# Fitting a nanobody to a charged and greasy patch on a polymerase beta-like domain

A surface that mixes charges with exposed hydrocarbon poses an awkward chemical problem. A binder has to cover the nonpolar side chains without stripping water from charged groups and leaving them unpartnered. The target here, a DNA polymerase beta-like region from Bacillota, presented just such a surface, spread over helices and neighboring strands.

Target sequence: MPQGPNIVTPIVQAFLSALAAQGIQVERAMLFGSWARGEAKEGSDIDLLVVSPDFSGMPAWRRWEVLGKAAAQVMEPVEALAYSPEELDLCLEREGNFVRHVLTREQTIDYVGKSSEEEARAD

Starting nanobody: EVQLQASGGGFVQPGGSLRLSCAASGYTGGIKSMGWFRQAPGKEREFVSAISVKIEGLTYYADSVKGRFTISRDNSKNTVYLQMNSLRAEDTATYYCAPSRRYYLSRNPSDYDYWGQGTQVTVSS

Backbone model:
């Protein structure tokens, strides 16, 4: 039975909170892949593209450490790709780039704006 | 020099529609995207929507306007539109358009190069 993206919304929000606790303020957080298409099966990876200025100059191993810690905290199969805004520019400039394909050709769901409204409402 | 012309504002009742347009001129070779921001009196400038002028199909919306506003551009790539439907009192603001040299559709005002005069949108009974 295919499953829709509503199921992973709380997981993505918890993942973003775990990144924020590590000092990573995410500017864009875009779900893609099978969950975004409503085609996910039990155990499907949660494919997420995250963009933050806090990744600028951060080496790949440190990003893997930060992302891995957040994924472990939510205990779900989150597969996140971490980019700085500058790196995203380079990806978008290149025709045929995977990230450009995701952002122009695939269904995506961005979670960042929802976090801001929830914070304002919560207290 | 670069010139930005935002237009199409006005008075409208709640639930109504307006279409804003933004034309940039004198800006050669550098514009990758265009953004719409809004500012109500006493508040910070707020991101509304952005569109790529280089990449077909690349758009971005603030959550508060998603489903109600549609950003588009014509084939000239120097004019963008913001179709605003289902308007609410909280949409009342001065609306600004601004160009960016960044491919990434940023919600951060500091990524936008120039700010023209805005156009007033007032949603009231």
């Amino acid at each position: 039975m295919p499953q829709g993206p509503n199921i992973v919304t709380p997981i993505v929000q918890a993942f973003l909170s775990a990144l924020a606790a590590q000092g990573i303020q995410v500017e864009r957080a875009m779900l893609f892949g099978s969950w975004a298409r409503g085609e996910a099966k039990e155990g499907s990876d949660i494919d997420l593209l995250v963009v933050s200025p806090d990744f600028s100059g951060m080496p790949a191993w440190r990003r893997w450490e930060v992302l891995g810690k957040a994924a472990a905290q939510v205990m779900e199969p989150v597969e996140a790709l971490a980019y700085s805004p500058e790196e995203l520019d380079l990806c978008l400039e290149r025709e045929g780039n995977f990230v450009r394909h995701v952002l122009t050709r695939e269904q995506t769901i961005d979670y960042v704006g929802k976090s801001s409204e929830e914070e304002a409402r919560a207290d | 020099e670069v010139q930005l012309q935002a237009s199409g504002g006005g008075f409208v009742q709640p639930g109504g529609s307006l279409r804003l347009s933004c034309a940039a001129s004198g800006y050669t070779g550098g514009i990758k995207s265009m953004g719409w921001f809004r500012q109500a009196p006493g508040k910070e400038r707020e991101f509304v929507s952005a569109i790529s002028v280089k990449i077909e199909g690349l758009t971005y919306y603030a959550d508060s306007v998603k489903g109600r506003f549609t950003i588009s551009r014509d084939n000239s790539k120097n004019t963008v539109y913001l179709q605003m439907n289902s308007l609410r009192a909280e949409d009342t603001a001065t609306y600004y358009c601004a160009p960016s040299r960044r491919y990434y559709l940023s919600r951060n005002p500091s990524d936008y190069d120039y700010w023209g005069q805005g156009t007033q949108v007032t949603v009231s009974s």

Nothing was measured in a lab; every structure and every call on a mutation's effect was computed. Residues are numbered sequentially along each chain, not by an antibody scheme.

At the start, the nanobody's CDR2 lay against target Leu92, Arg100, Leu103 and Thr104, with framework Tyr60 beside target Arg28 and Asp110. CDR3 stretched from the target strand carrying Glu27 and Arg28 to the helix carrying Asp89 and Glu93. Each trial mutated the best design so far, called the reference, and was compared with it.

## Trial 1: L58F/Y103I

Binder Leu58, in CDR2, rested on target Leu103 and Thr104. In CDR3, Tyr103 lay against target Asp89, Leu92 and Glu93, with a backbone hydrogen bond to Asp89. On this prediction, L58F/Y103I would make binding stronger, and the variant became the reference.

Phe58 kept both partners and also reached target Leu92, while Ile103 preserved the backbone bond and still met Leu92 and Glu93. Binder Tyr60 gained a hydrogen bond to target Arg28. Fuller coverage of the target's leucines plausibly helped, though neither mutation was tested alone.

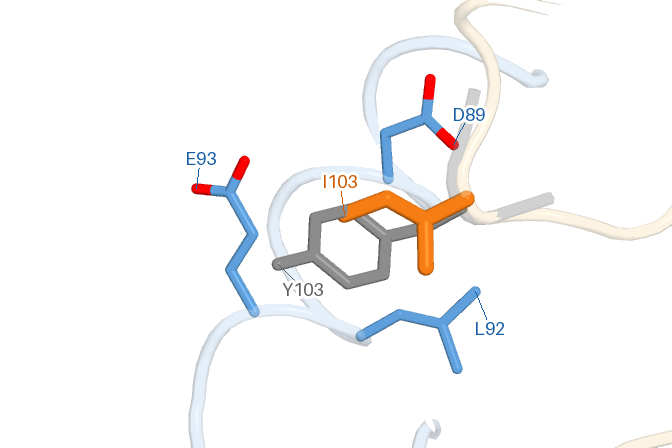
Y103I beside target Asp89, Leu92 and Glu93, with the old side chain in gray, the new one in orange and target residues in blue. In every panel, a dashed line is a polar contact in that particular model; the text counts only contacts that most of the models share.

## Trial 2: R102K/Y104W/S106R

In CDR3, Arg102 touched target Pro85 and formed a salt bridge with Asp89, while Ser106 grazed Glu27. Tyr104 hydrogen-bonded to target Glu27 and nestled among Arg28, Val51, Pro85 and Leu88. The trio was evaluated for its effect on binding, and the computed call was favorable, so all three were carried forward.

Trp104 gave up the Glu27 bond but extended to target Met30, Leu92 and Leu103, keeping its backbone bond to Asp89. Lys102 hardly met Asp89; Arg106 took over that salt bridge and leaned on Pro85. Binder Lys32 also paired with target Glu93. The broader ring and the rearranged charges may together have outweighed the hydrogen bonds lost from binder Tyr60 and Leu105.

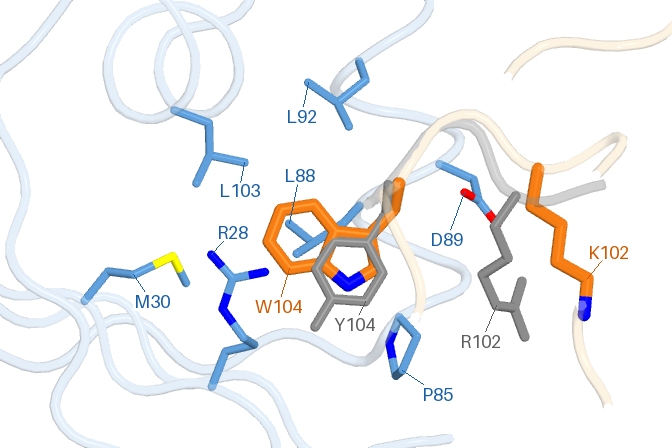
Y104W and R102K with target Arg28, Met30, Pro85, Leu88, Asp89, Leu92 and Leu103.

## Trial 3: F58A/I103F/W104Q

Binder Phe58 covered target Leu92, Leu103 and Thr104, Ile103 lay along the Asp89 helix, and Trp104 occupied the hydrophobic patch around Leu88. With these mutations, predicted affinity fell sharply, and the reference stood.

The nanobody adopted a different pose, with Phe103 among target Phe32, Trp64, Glu79, Leu81 and Phe98. Gln104 touched only target Trp64, and Ala58 had no lasting partner. Removing two aromatic rings probably left too little to hold the original site.

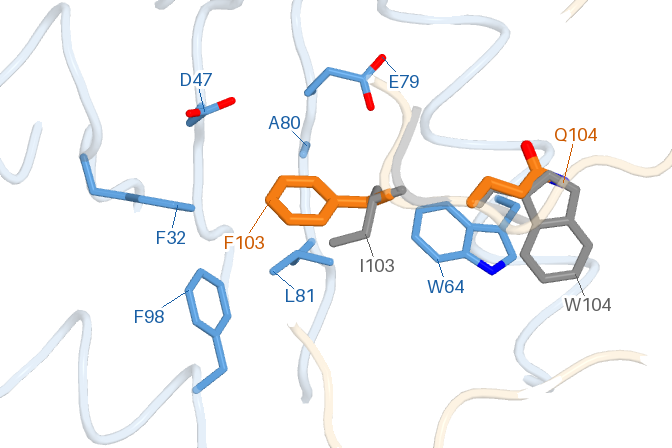
I103F and W104Q, with the reference superposed, near target Phe32, Trp64, Glu79, Leu81 and Phe98.

## Trial 4: I55F/F58L

Both positions are in CDR2, where Ile55 contacted target Leu92, Arg100 and Thr104, and Phe58 shared Leu92 and Thr104 with it. The modeled verdict on I55F/F58L was a probable large impairment, and the pair was dropped.

No reliable binding mode emerged, so there were no new contacts to read. Leu58 had been compatible with this site in the starting design, which casts some suspicion on the bulkier Phe55 without isolating it.

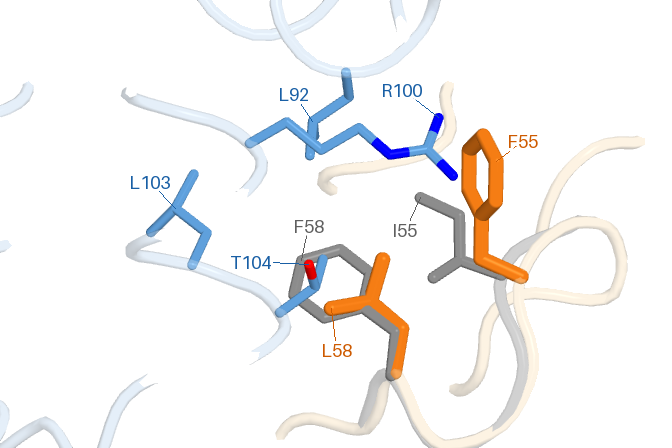
I55F and F58L, superposed on the reference, by target Leu92, Arg100, Leu103 and Thr104.

## Trial 5: R106S/R107P

Binder Arg106 held the salt bridge to target Asp89 and touched Pro85, whereas Arg107 only brushed Glu27. When R106S/R107P was modeled, the complex was strongly destabilized, leaving the reference unchanged.

Ser106 hydrogen-bonded to target Glu27, and Pro107 settled against Glu27 and Arg28. These gains apparently could not replace the salt bridge. Removing two positive charges near an acidic surface may have hurt, as may proline's restriction of the loop backbone.

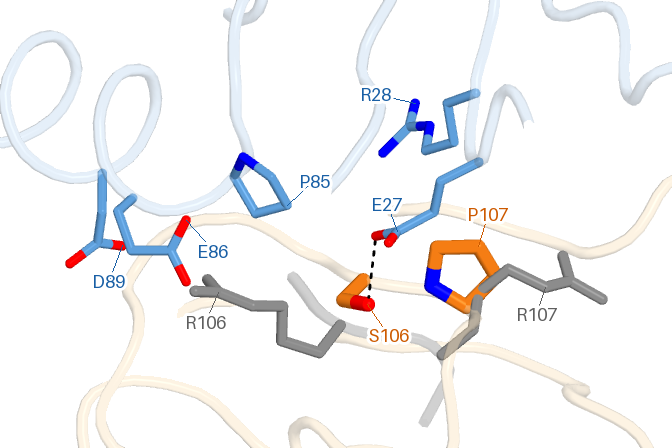
R106S and R107P near target Glu27, Arg28, Pro85, Glu86 and Asp89.

## Trial 6: F58Y/R107S

Binder Phe58 sat on target Leu92, Leu103 and Thr104, and Arg107 had just its glancing contact with Glu27. The binder bearing F58Y/R107S was predicted to stick better than the reference, and replaced it.

Tyr58 stayed on target Leu92 and Thr104 but left Leu103, and Ser107 scarcely reached Arg28. The gains lay elsewhere: binder Tyr60 recovered its hydrogen bond to target Asp110, and Leu105 its backbone bond to Arg28. Trp104 picked up target Glu27 and lost Met30. Taking a positive charge away from target Arg28 may have let the loop settle, although the new tyrosine could also have contributed.

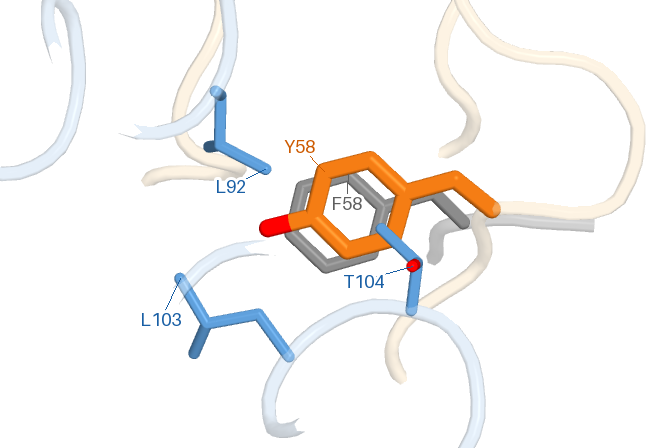
F58Y against target Leu92, Leu103 and Thr104.

## Trial 7: I55Y/I103W/W104M

Binder Ile55, Ile103 and Trp104 all touched target Leu92, with the tryptophan also spanning Val51, Pro85, Leu88 and Leu103. By this prediction, the triple mutation would make binding much weaker, so it was not kept.

The nanobody could not be placed with confidence. Two compact side chains had become large rings while a broad ring had become a flexible chain, so a poor fit around target Leu92 is a reasonable guess.

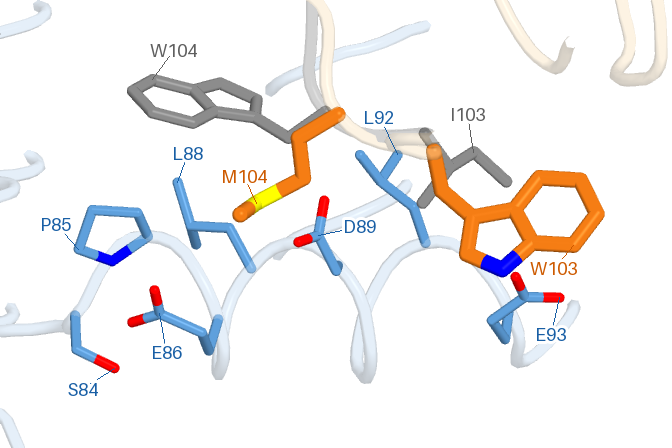
W104M and I103W, superposed on the reference, with target Pro85, Leu88, Asp89, Leu92 and Glu93.

## Trial 8: I55V/S107T

Binder Ile55 bridged target Leu92, Arg100 and Thr104, while Ser107 sat at the fringe near Arg28. Evaluated for its effect on binding, this pair drew an unfavorable prediction and was set aside.

Val55, one carbon smaller, retained only target Arg100, and Thr107 remained peripheral. Binder Tyr60 also lost its hydrogen bond to target Arg28. The shorter reach at 55 seems the likelier cause, since contacts at 107 hardly changed.

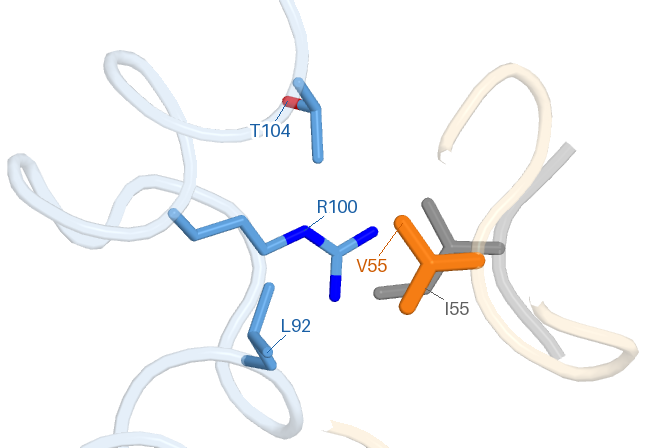
I55V beside target Leu92, Arg100 and Thr104.

## Trial 9: R106S/S107R

These mutations shifted an arginine one step along CDR3. Arg106 had engaged target Asp89 and Pro85, and Ser107 had skimmed Arg28. With the swap, the binder's computed affinity fell, and the reference was retained.

Ser106 made only faint contact with target Glu27 and Arg28, as did Arg107 with Arg28 and Gly113. The salt bridge was gone, and binder Trp104 slipped off target Pro85. Net charge was unchanged, suggesting that the arginine's position mattered more than simply having one in the loop.

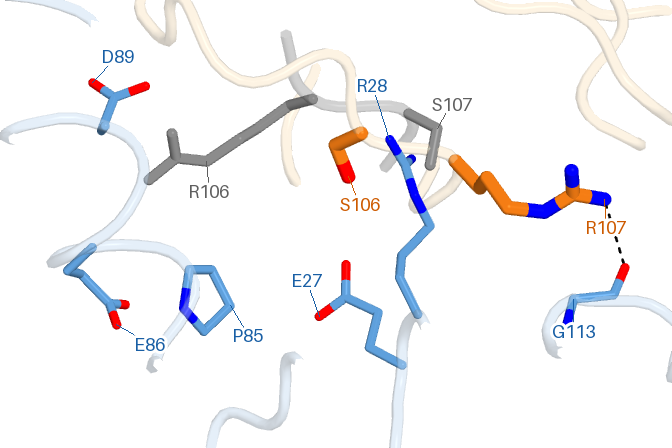
R106S and S107R with target Glu27, Arg28, Pro85, Asp89 and Gly113.

## Trial 10: I103Y/W104Y

This pair restored two starting residues. Binder Ile103 had lain on target Asp89 and Leu92, and Trp104 had stretched from Glu27 across to Leu92 and Leu103. The computed verdict was a probable impairment, so the reference stayed.

Both tyrosines kept their backbone bonds to target Asp89. Tyr104 retained most of the tryptophan's neighbors and hydrogen-bonded to target Arg28. Tyr103 touched target Leu92 and Glu93, while binder Lys32 lost its salt bridge to Glu93. That loss or the smaller ring at 104 might be responsible, but the contacts gave no clear explanation.

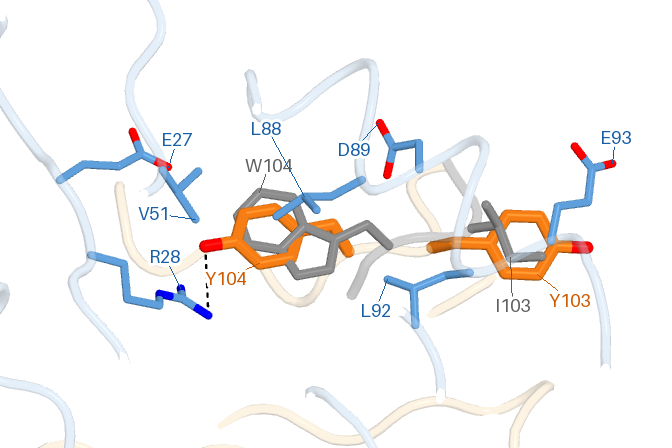
W104Y and I103Y among target Glu27, Arg28, Val51, Leu88, Asp89, Leu92 and Glu93.

## Trial 11: K32R/S107W

Lys32, in CDR1, formed the salt bridge with target Glu93, and binder Ser107 made little contact beyond grazing Arg28. In the model, K32R/S107W greatly destabilized the complex, and neither mutation was adopted.

There was no trustworthy pose to inspect. Arginine preserves the charge but changes its geometry, and tryptophan needs far more room than serine; either could have disturbed the fit.

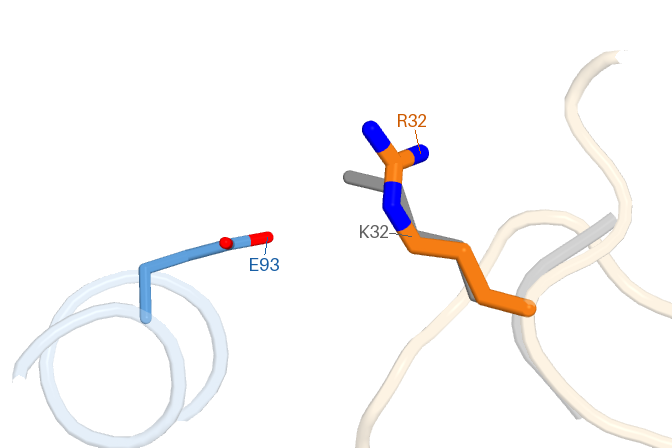
K32R, superposed on the reference, next to target Glu93.

## Trial 12: I55L/Y58N/I103Y

Binder Ile55 and Tyr58 shared target Leu92 and Thr104, and Ile103 also met Leu92. The variant was expected to stick far worse than the reference and was discarded.

Its placement was too uncertain to assign contacts. Tyr103 had been accommodated before, so the CDR2 mutations look more suspect: leucine branches differently from isoleucine, and asparagine offers little nonpolar surface.

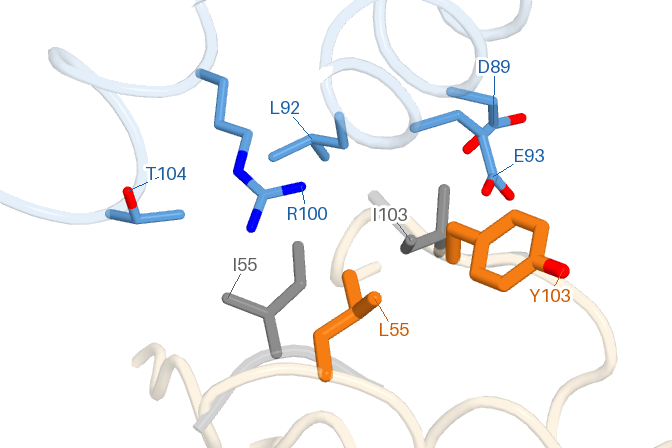
I103Y and I55L, superposed on the reference, with target Asp89, Leu92, Glu93, Arg100 and Thr104.

## Trial 13: K32R/K102N/R106N

Binder Lys32 paired with target Glu93 and Arg106 with Asp89, which Lys102 only just reached. On this prediction, the three mutations would weaken binding greatly, so the reference remained.

No dependable complex was obtained. Neutralizing two positive residues facing the acidic helix probably cost attraction, but Arg32 had also appeared in trial 11 and could not be excluded.

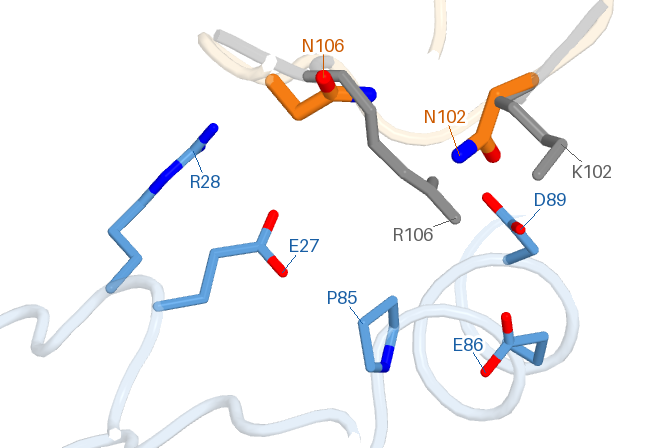
R106N and K102N, superposed on the reference, near target Glu27, Arg28, Pro85, Glu86 and Asp89.

## Trial 14: Y58Q/I103V

Binder Tyr58 rested on target Leu92 and Thr104, and Ile103 on Asp89 and Leu92. The predicted effect on binding was strongly unfavorable, and the pair was not carried forward.

The pose shifted. Gln58 hydrogen-bonded to the backbone of target Leu103 but no longer covered Leu92, and binder Tyr60 lost its hydrogen bonds to target Arg28 and Asp110. Val103 kept the isoleucine's contacts and added target Glu93, which points tentatively to the missing ring at 58.

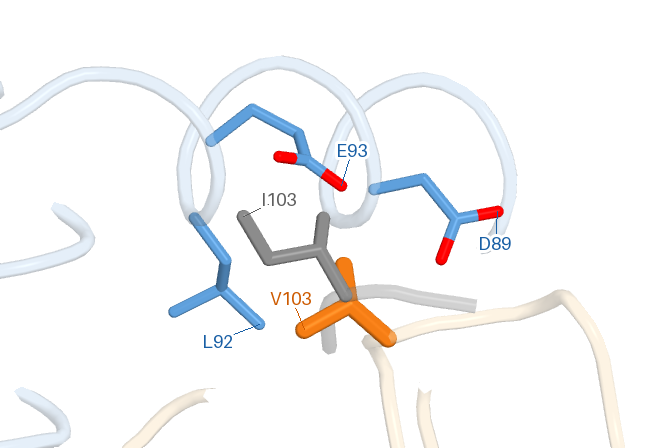
I103V beside target Asp89, Leu92 and Glu93.

## Trial 15: I103T/R106K

Both binder residues engaged target Asp89, Ile103 through its backbone and Arg106 through its charge; they also touched Leu92 and Pro85, respectively. With I103T/R106K, modeled affinity dropped steeply, and the reference was kept.

The prediction settled on no convincing arrangement. Threonine would bring a hydroxyl near target Leu92, and lysine lacks arginine's flat group of hydrogen-bond donors, but their separate effects remained unknown.

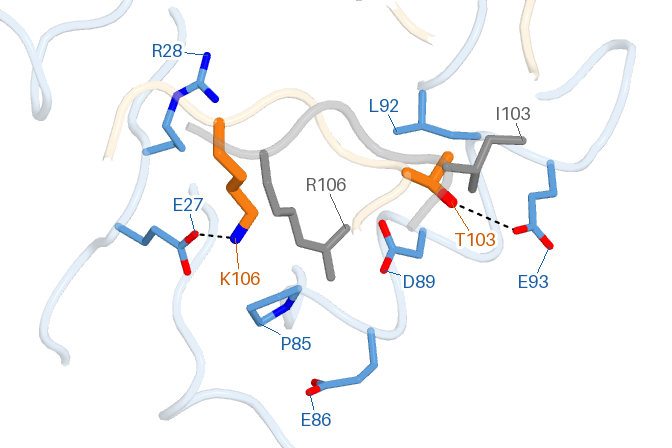
I103T and R106K with target Pro85, Glu86, Asp89, Leu92 and Glu93.

## Trial 16: I55L/W104R/L105Y

Binder Ile55 touched target Leu92, Arg100 and Thr104, Trp104 filled the patch around Leu88, and Leu105 bonded to Arg28 through its backbone. The computed call was a probable severe impairment, leaving the reference in place.

No credible pose was found. Arginine at 104 would put a charge among hydrophobic residues and near target Arg28, a likely liability, though the other two mutations may have added to it.

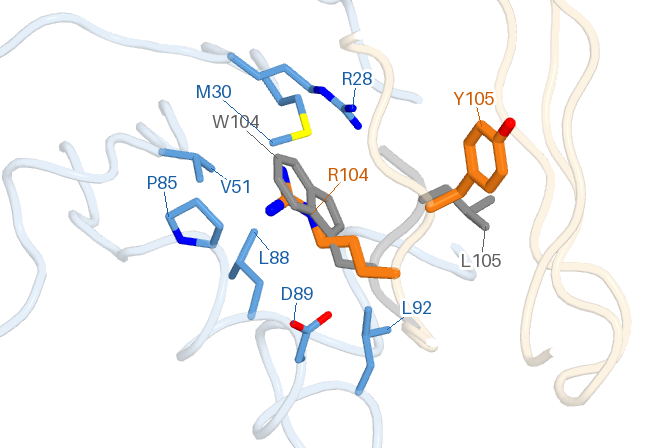
W104R and L105Y, superposed on the reference, with target Arg28, Met30, Val51, Pro85, Leu88, Asp89 and Leu92.

## The best design and what the target wants

The best design came from trial 6. It differed from the start by L58Y/R102K/Y103I/Y104W/S106R/R107S, had a confidently modeled interface, and was predicted to bind far better.

Final nanobody: EVQLQASGGGFVQPGGSLRLSCAASGYTGGIKSMGWFRQAPGKEREFVSAISVKIEGYTYYADSVKGRFTISRDNSKNTVYLQMNSLRAEDTATYYCAPSRKIWLRSNPSDYDYWGQGTQVTVSS

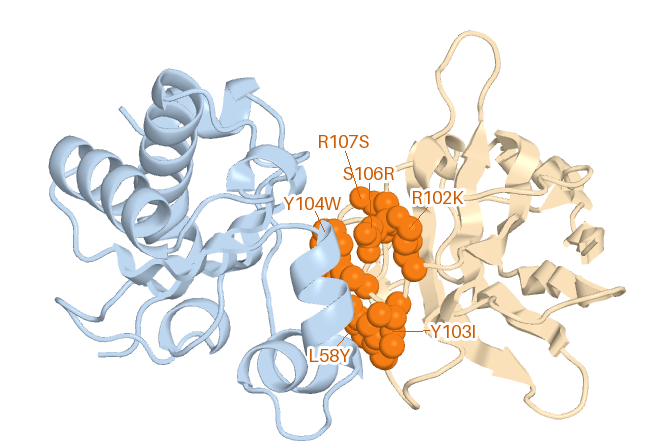
The final complex, with the target in pale blue, the binder in pale orange and the side chains that differ from the start as orange spheres.

Because mutations always came in groups, preferences at single positions are inferences. The predictions favor a broad aromatic at binder position 104, best represented by tryptophan, over target Val51, Pro85, Leu88, Leu92 and Leu103. Around target Leu92, they favor isoleucine at binder positions 55 and 103 and an aromatic ring at 58.

Around that core, they favor binder Arg106 paired with target Asp89, Lys32 with Glu93, and Tyr60 hydrogen-bonded to Arg28 and Asp110. A small serine suited binder position 107. The CDR3 backbone should stay placed to bond with target Asp89 from positions 103 and 104, and with Arg28 from 105.

The predictions argue against small or strongly polar side chains at binder positions 58 and 104, reshaping Ile55, and removing or moving Arg106. Even conservative swaps appeared in losing variants, so matching a side chain's general character should not be assumed to preserve its fit.